User: The target is a bacterial plasmid maintenance system killer protein.

Target sequence: MNIYTEDEALIELLEEGCTNDKRYKKLPKDVIKGYIKAYNHLRAATRIEDLFRVGSLHYERLKGNLKDLESVRCTGRWRLIFKSSAIDGSLIITEIELIEISNHYGD

Starting binder: SEEERKRAFFAVILPIMQEEEKRNGKVDMGAILRENEAEFLALGFSREDLERMARDFAEKYGEKTSLIRAHLTLHNAIEALLERRRRQ

This is the structural model for those sequences.
């Protein structure tokens, strides 16, 4: 499965556990740990239902019709926002794009 | 199709990247592309494409990177290569 991101800060958080990017440099350590754990679940997923089966992730498709964004919980109100793609007519995941870590979507 | 070629590229390269990191602690994308050139040529990539990908990757991330960074940035490298072929 192909997993990627356009956001250098998201890579730095996985590689180093920290980043100087102003959006994330003050994130609590438990949020960063939650992000890494969520990333590992996404990386290991084969089907969309695998995400539903991990109850602590609280996988959701975000409401509204823009971009078909999805989320999983990092910790508390913090969520990892992403997009997934699947093979035509199946739930087998082929790609995941990591978008951002946010506390604005998970209410 | 391009999507099938992209999936085949990942199917070939990801196990090699994992083994490289396991052995050496880092991923040398240029070495992987050069040492396994025949497999990528069989998928329809040119030697020039592979050399450009290796160079661009090294310029952006250095010759050796973590597996995490190599994996998360490889999509953009392959998409840039596929886009170039569409223009030719």
């Amino acid at each position: 499965m192909n997993i990627y991101t356009e956001d250098e800060a998201l890579i730095e958080l996985l590689e180093e556990g920290c980043t100087n990017d102003k959006r994330y440099k003050k994130l609590p350590k438990d949020v960063i740990k939650g992000y890494i754990k969520a990333y590992n679940h996404l990386r290991a997923a084969t089907r969309i239902e695998d995400l539903f089966r991990v109850g602590s992730l609280h996988y959701e498709r975000l409401k509204g019709n823009l971009k078909d964004l999805e989320s999983v919980r990092c910790t508390g109100r913090w969520r990892l926002i992403f997009k997934s793609s699947a093979i035509d007519g199946s739930l087998i995941i082929t790609e995941i794009e990591l978008i951002e870590i946010s506390n604005h979507y998970g209410d | 199709s391009e999507e099938e070629r992209k999936r085949a590229f990942f199917a070939v390269i990801l196990p090699i990247m994992q083994e490289e990191e396991k052995r050496n602690g880092k991923v040398d994308m240029g070495a992987i592309l050069r040492e396994n050139e025949a497999e990528f040529l069989a998928l329809g990539f040119s030697r020039e494409d592979l050399e450009r990908m290796a160079r661009d990757f090294a310029e952006k991330y250095g010759e050796k990177t973590s597996l995490i960074r190599a994996h998360l940035t490889l999509h953009n490298a392959i998409e840039a290569l596929l886009e170039r072929r569409r223009r030719q």

Reply: All structures and outcomes discussed here are computed predictions, with no experimental check.

User: Trial 1 puts tryptophan in place of both His71 and His75 in the binder. What happens?

Reply: His71 rests against target Ile3, while His75 touches target Tyr4 and hydrogen-bonds to Asn2. The variant scores far below the starting design, which remains the incumbent. No reliable pose emerges, possibly because two bulky rings cannot fit against this strand.

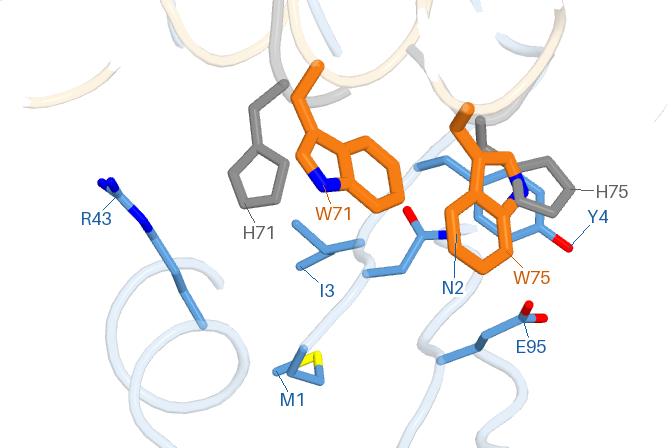
Tryptophans 71 and 75 (orange) replace histidines (gray) on the earlier pose, near target Asn2, Ile3 and Tyr4 (blue). Here and below, any dashes link polar atoms that lie close in one sampled model; the text follows the consensus of the predictions, so the two can differ.

User: Trial 2 has asparagine in place of Arg69 and histidine in place of Asn76.

Reply: Arg69 forms salt bridges with target Glu8 and Glu15 and touches Ile11; Asn76 only grazes target Tyr4, Thr5 and Glu6. The predicted effect is strongly negative, and the binder cannot be confidently placed. Losing the salt bridges is a plausible cause.

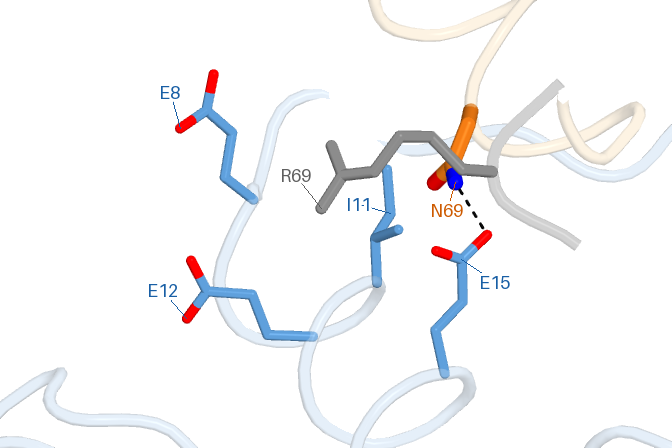
Asparagine in place of Arg69, with target Glu8, Ile11 and Glu15.

User: What about trial 3, glutamate in place of Ile68 and lysine in place of Leu72?

Reply: Ile68 contacts target Leu14, and Leu72 sits among target Ile3, Tyr4, Ile11 and Tyr39. This design is predicted to bind much more weakly, with no dependable pose. Two charges probably suit this hydrophobic patch poorly.

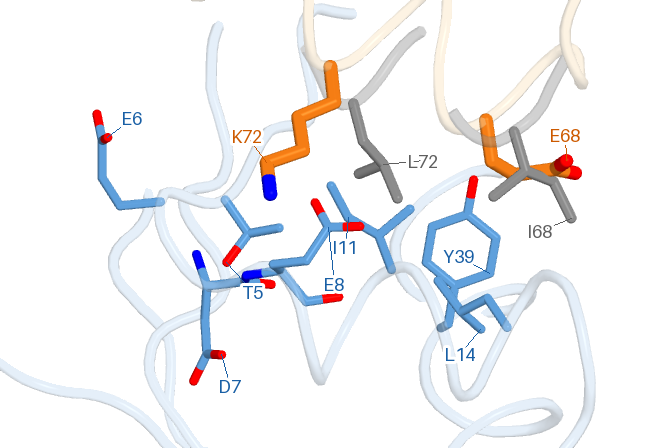
Glutamate 68 and lysine 72 on the earlier pose, near target Ile11, Leu14 and Tyr39.

User: Trial 4 pairs lysine in place of Leu72 with isoleucine in place of His75.

Reply: Leu72 occupies that patch, and His75 meets target Asn2 and Tyr4. The pair scores below the incumbent. In a shifted pose, Lys72 bridges to target Glu8 and Ile75 touches target Tyr4, but binder Lys6 loses its salt bridge to target Glu95. The new contacts apparently do not repay the losses.

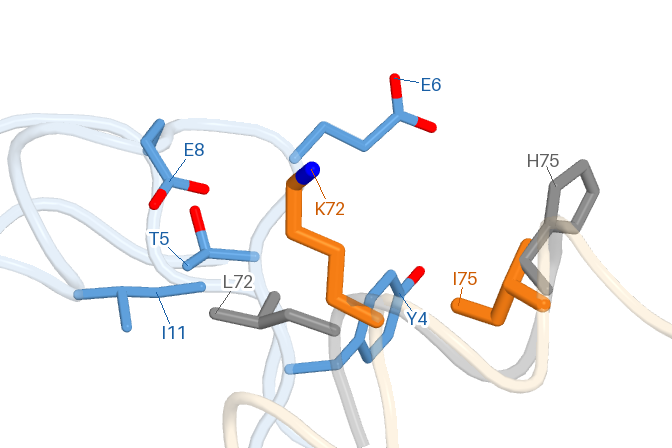
Lysine 72 and isoleucine 75 near target Tyr4, Glu8 and Ile11, with the old binder laid onto the new pose.

User: Trial 5 puts arginine in place of Lys6 and glutamate in place of His71.

Reply: Lys6 pairs with target Glu95, and His71 leans on target Ile3. The predicted effect is strongly positive, making this the new incumbent. Arg6 keeps the salt bridge, while Glu71 retains the packing and adds a bridge to target Arg43. Binder Glu3 also no longer sits near the like charge of target Glu95. Better charge matching may explain the gain, though neither change is tested alone.

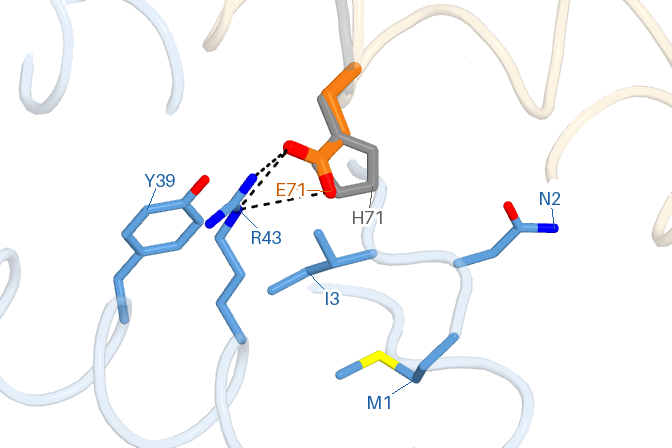
Glutamate in place of His71, with target Ile3, Tyr39 and Arg43.

User: And trial 6, tyrosine in place of Phe10 and phenylalanine in place of Thr73?

Reply: Phe10 touches target Asn2, and Thr73 brushes target Ile11. The design scores above the incumbent, so both changes carry forward. Tyr10 contacts target Asn2, Thr94 and Glu95, hydrogen-bonding to the last, while Phe73 makes no lasting contact. The added hydroxyl seems the likelier contributor, though its effect is not isolated. The pose also shifts: binder Arg7 reaches target Ile87 and Ile92, and binder Glu71 now lies along target Asn2 and Ile3 without its salt bridge.

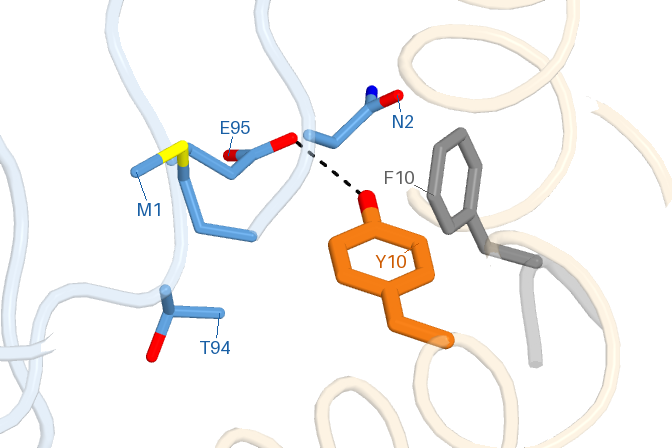
Tyrosine in place of Phe10, with target Asn2, Thr94 and Glu95.

User: Trial 7 has proline in place of Ile68 and glutamine in place of Glu71.

Reply: Ile68 now touches target Ile11 and Leu14, and Glu71 hydrogen-bonds to target Asn2 and Ile3. The predicted effect is neutral, and the incumbent stays. Pro68 keeps only target Leu14, while Gln71 holds the strand and bonds to target Tyr39. A negative charge at 71 appears dispensable in this pose.

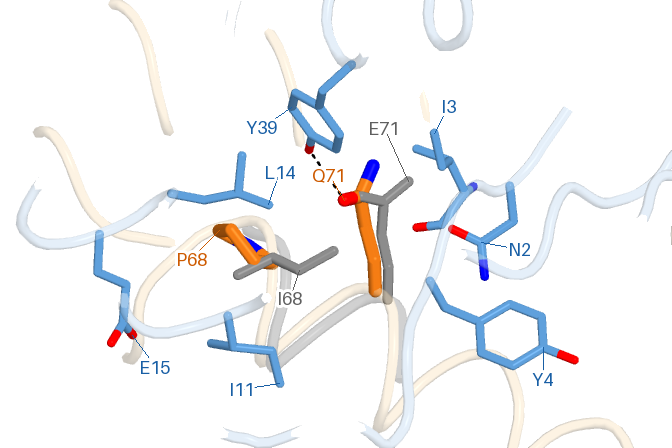
Proline 68 and glutamine 71, with target Asn2, Ile3, Leu14 and Tyr39.

User: How does trial 8 fare, with valine in place of both binder Leu14 and His75?

Reply: Binder Leu14 lies against target Met1 and Asn2; His75 touches target Tyr4 and now hydrogen-bonds to Glu95. The variant is predicted to bind more weakly. Val14 keeps its partners, but Val75 and binder Arg6 both lose target Glu95, suggesting that this acid needs its polar partners.

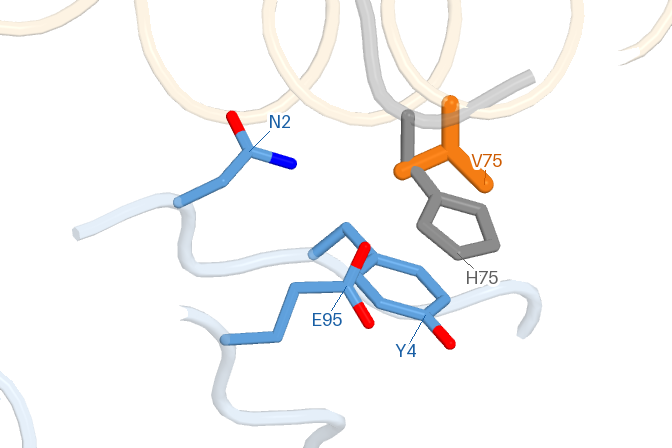
Valine in place of His75, with target Asn2, Tyr4 and Glu95.

User: Trial 9 combines proline in place of Ile68 with histidine in place of Asn76.

Reply: Ile68 meets target Ile11 and Leu14, while Asn76 has no stable partner. This scores about level with the incumbent and is not kept. Pro68 again loses target Ile11, and His76 hydrogen-bonds to target Glu6. Tolerance of this histidine points toward the loss of Arg69 as the trouble in trial 2.

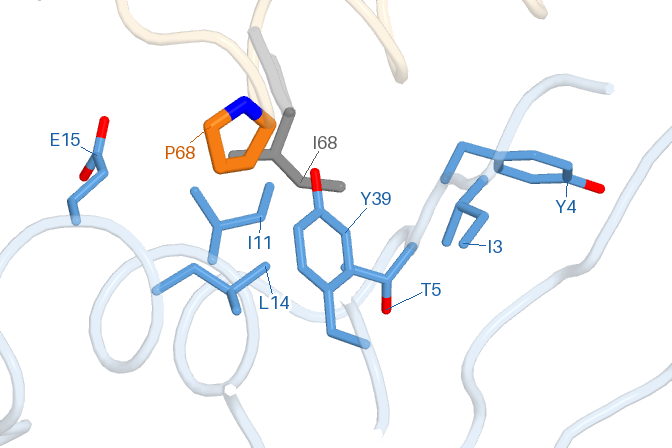
Proline in place of Ile68, with target Ile11 and Leu14.

User: Trial 10 puts tyrosine in place of binder Leu14 and arginine in place of Leu74.

Reply: Binder Leu14 contacts target Met1 and Asn2, and Leu74 hardly reaches that asparagine. The design scores far below the incumbent. Tyr14 bonds to the backbone of target Met1 and Arg74 bridges to target Glu95, but binder Arg6, Arg7 and Glu71 each lose a contact. The larger side chains may unsettle their neighbours.

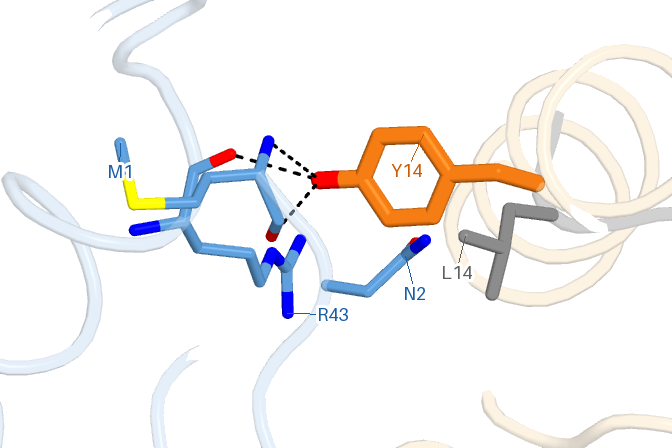
Tyrosine in place of binder Leu14, with target Met1, Asn2 and Arg43.

User: What of trial 11, glutamine in place of Arg69 and lysine in place of Leu72?

Reply: Arg69 bridges target Glu8 and Glu15, and Leu72 now covers target Tyr4, Thr5 and Glu6. The predicted effect is negative. Both new residues engage target Glu8, but Gln69 gives up target Glu15 and Lys72 leaves target Tyr4 and Thr5. Moving the positive charge along the helix seems a poor trade.

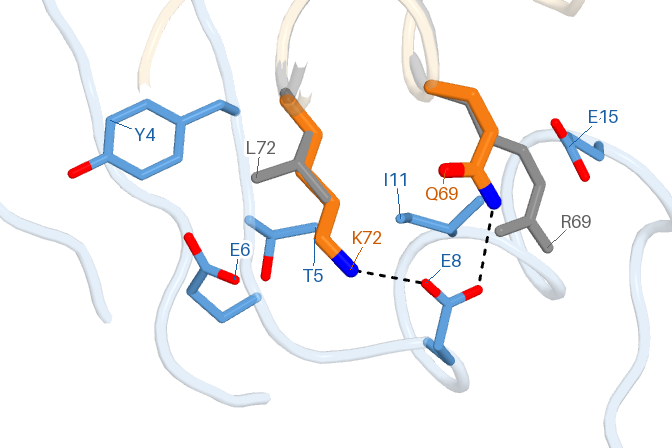
Glutamine 69 and lysine 72, with target Tyr4, Glu6, Glu8 and Glu15.

User: Trial 12 has tyrosine in place of Arg6 and methionine in place of Arg7.

Reply: Arg6 touches target Thr94 and pairs with Glu95; Arg7 rests on target Ile87 and Ile92. The variant scores below the incumbent. Met7 finds target Ile87 and Thr94, but Tyr6 has no persistent contact, so the missing salt bridge is the likely cost.

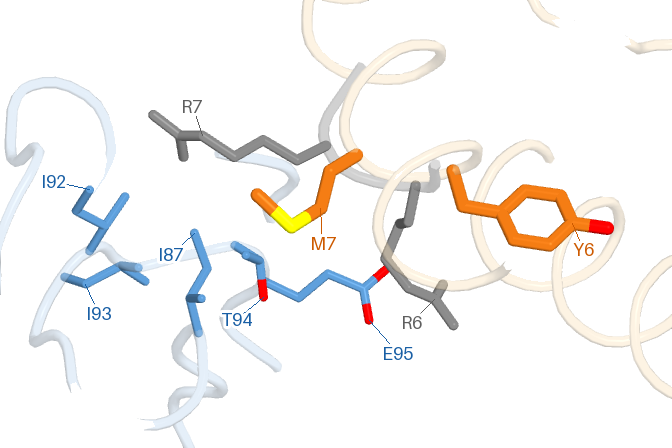
Tyrosine 6 and methionine 7, with target Ile87, Ile92, Thr94 and Glu95.

User: Trial 13 brings histidine in place of Ile68 and phenylalanine in place of Leu74.

Reply: Ile68 sits on target Ile11 and Leu14, and Leu74 skims target Asn2. This design is predicted to bind far more weakly. His68 keeps the packing and adds hydrogen bonds to target Glu15 and Tyr39, while Phe74 holds nothing on the target. Binder Arg6 loses target Glu95, but the contacts do not clearly explain so large a drop.

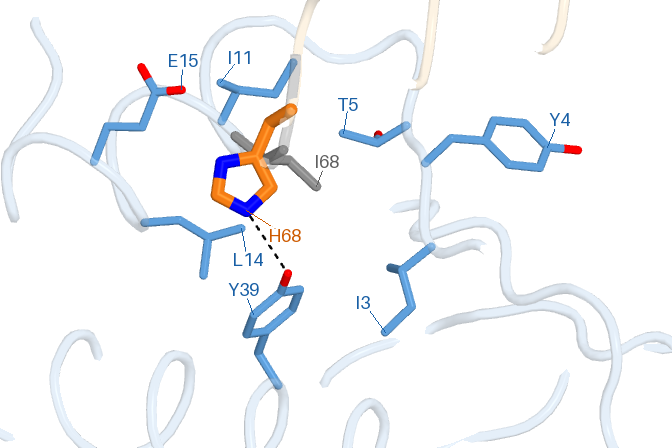
Histidine in place of Ile68, with target Ile11, Leu14, Glu15 and Tyr39.

User: And trial 14, leucine in place of Ser66 and isoleucine in place of Leu74?

Reply: Ser66, in a loop, hydrogen-bonds to target Glu15; Leu74 grazes target Asn2. The predicted effect is strongly negative. Both replacements touch the same partners, but the hydrogen bond disappears, which may matter. Every variant replacing Leu74 so far also does badly, so that leucine may support the binder's own fold.

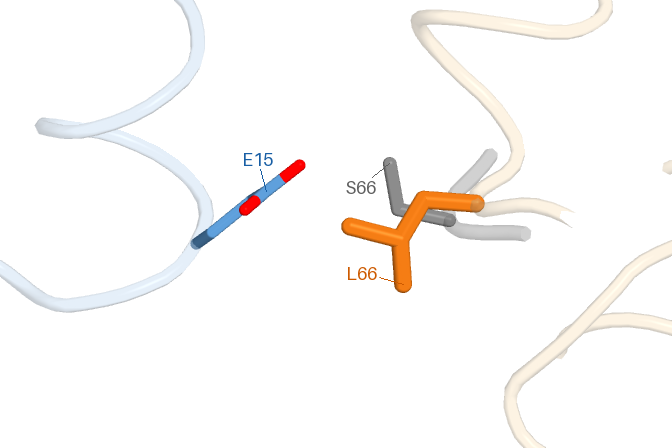
Leucine in place of Ser66, with target Glu15.

User: Trial 15 puts glutamine in place of both Lys22 and Glu71.

Reply: Lys22 has no regular target partner, while Glu71 bonds to target Asn2 and Ile3. Predicted binding is essentially unchanged, and the incumbent stands. Gln22 stays unengaged, and Gln71 hydrogen-bonds to target Asn2 and Tyr39, again suggesting that a neutral polar side chain suffices.

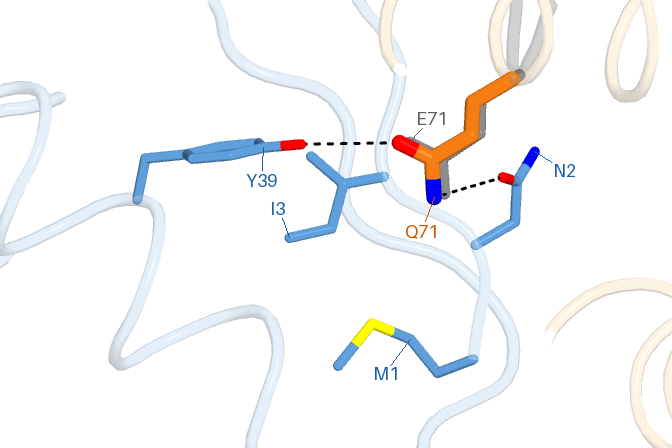
Glutamine in place of Glu71, with target Asn2, Ile3 and Tyr39.

User: Trial 16 has glutamate in place of Arg69 and arginine in place of His75.

Reply: Arg69 pairs with target Glu8 and Glu15, and His75 contacts target Tyr4 and Glu95. The result scores far below the incumbent and yields no trustworthy pose. The two acids probably repel Glu69, although Arg75 may contribute to the drop.

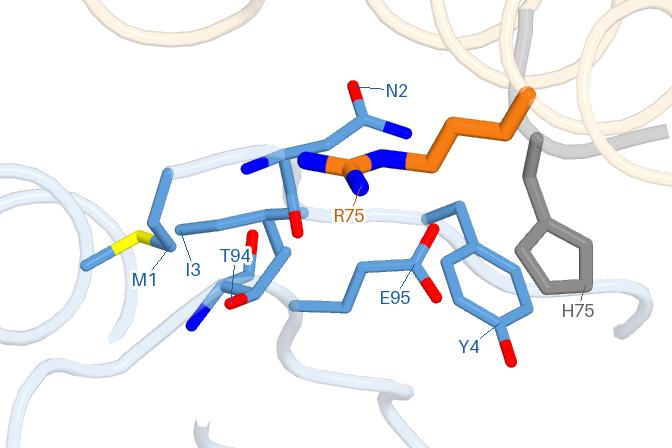
Arginine in place of His75 on the earlier pose, near target Tyr4 and Glu95.

User: What about trial 17, tyrosine in place of Arg6 and lysine in place of Glu71?

Reply: Arg6 bridges to target Glu95, and Glu71 holds target Asn2 and Ile3. The variant is predicted to bind much more weakly, and its placement is uncertain. Tyr6 accompanies a smaller loss in trial 12, so Lys71 probably adds harm, perhaps because its side chain cannot accept hydrogen bonds.

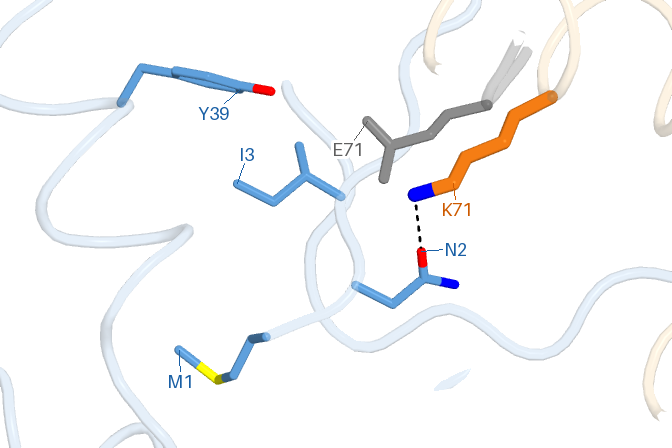
Lysine in place of Glu71, with target Asn2, Ile3 and Tyr39.

User: Trial 18 puts glutamine in place of Arg23 and phenylalanine in place of Met29.

Reply: Neither original residue consistently touches the target. The predicted effect is neutral, and the incumbent remains. The replacements also stay out of the interface, which probably explains the result.

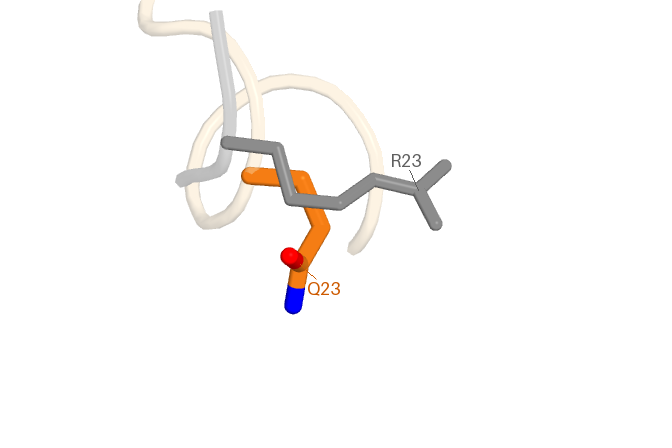
Glutamine in place of Arg23, with no target residue close enough to draw.

User: Which design is best overall, and what does this target want?

Reply: The trial 6 design, carrying Arg6, Tyr10, Glu71 and Phe73, scores far above the start and has a confidently predicted interface.

Its sequence: SEEERRRAFYAVILPIMQEEEKRNGKVDMGAILRENEAEFLALGFSREDLERMARDFAEKYGEKTSLIRAELFLHNAIEALLERRRRQ

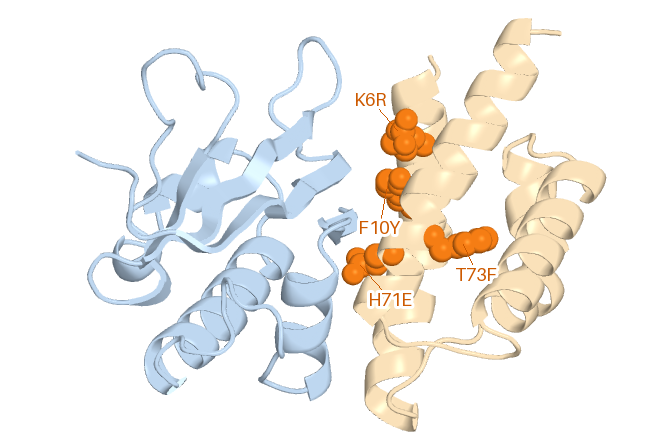
The final complex, with the target pale blue, the binder pale orange and the changed side chains as orange spheres.

The predictions favor a binder that meets the target's acids with positive or hydrogen-bonding groups. Binder Arg6, Tyr10 and His75 surround target Glu95, binder Arg69 spans target Glu8 and Glu15, and binder Ser66 offers a small hydroxyl-bearing side chain to the latter.

They also favor nonpolar packing: binder Leu14 on target Met1 and Asn2, binder Ile68 on target Ile11 and Leu14, and binder Leu72 along target Tyr4 to Glu6. The long side chain of binder Arg7 covers target Ile87 and Ile92. Binder position 71 suits glutamate or glutamine, and 68 tolerates proline.

Since the changes come in pairs, individual blame is inferred, but the predictions argue against removing the binder's arginines at 6 or 69, placing lysine at 71 or 72, putting tryptophans at 71 and 75, or replacing Leu74. An added hydrogen bond or salt bridge is no assurance of tighter predicted binding when established contacts are lost.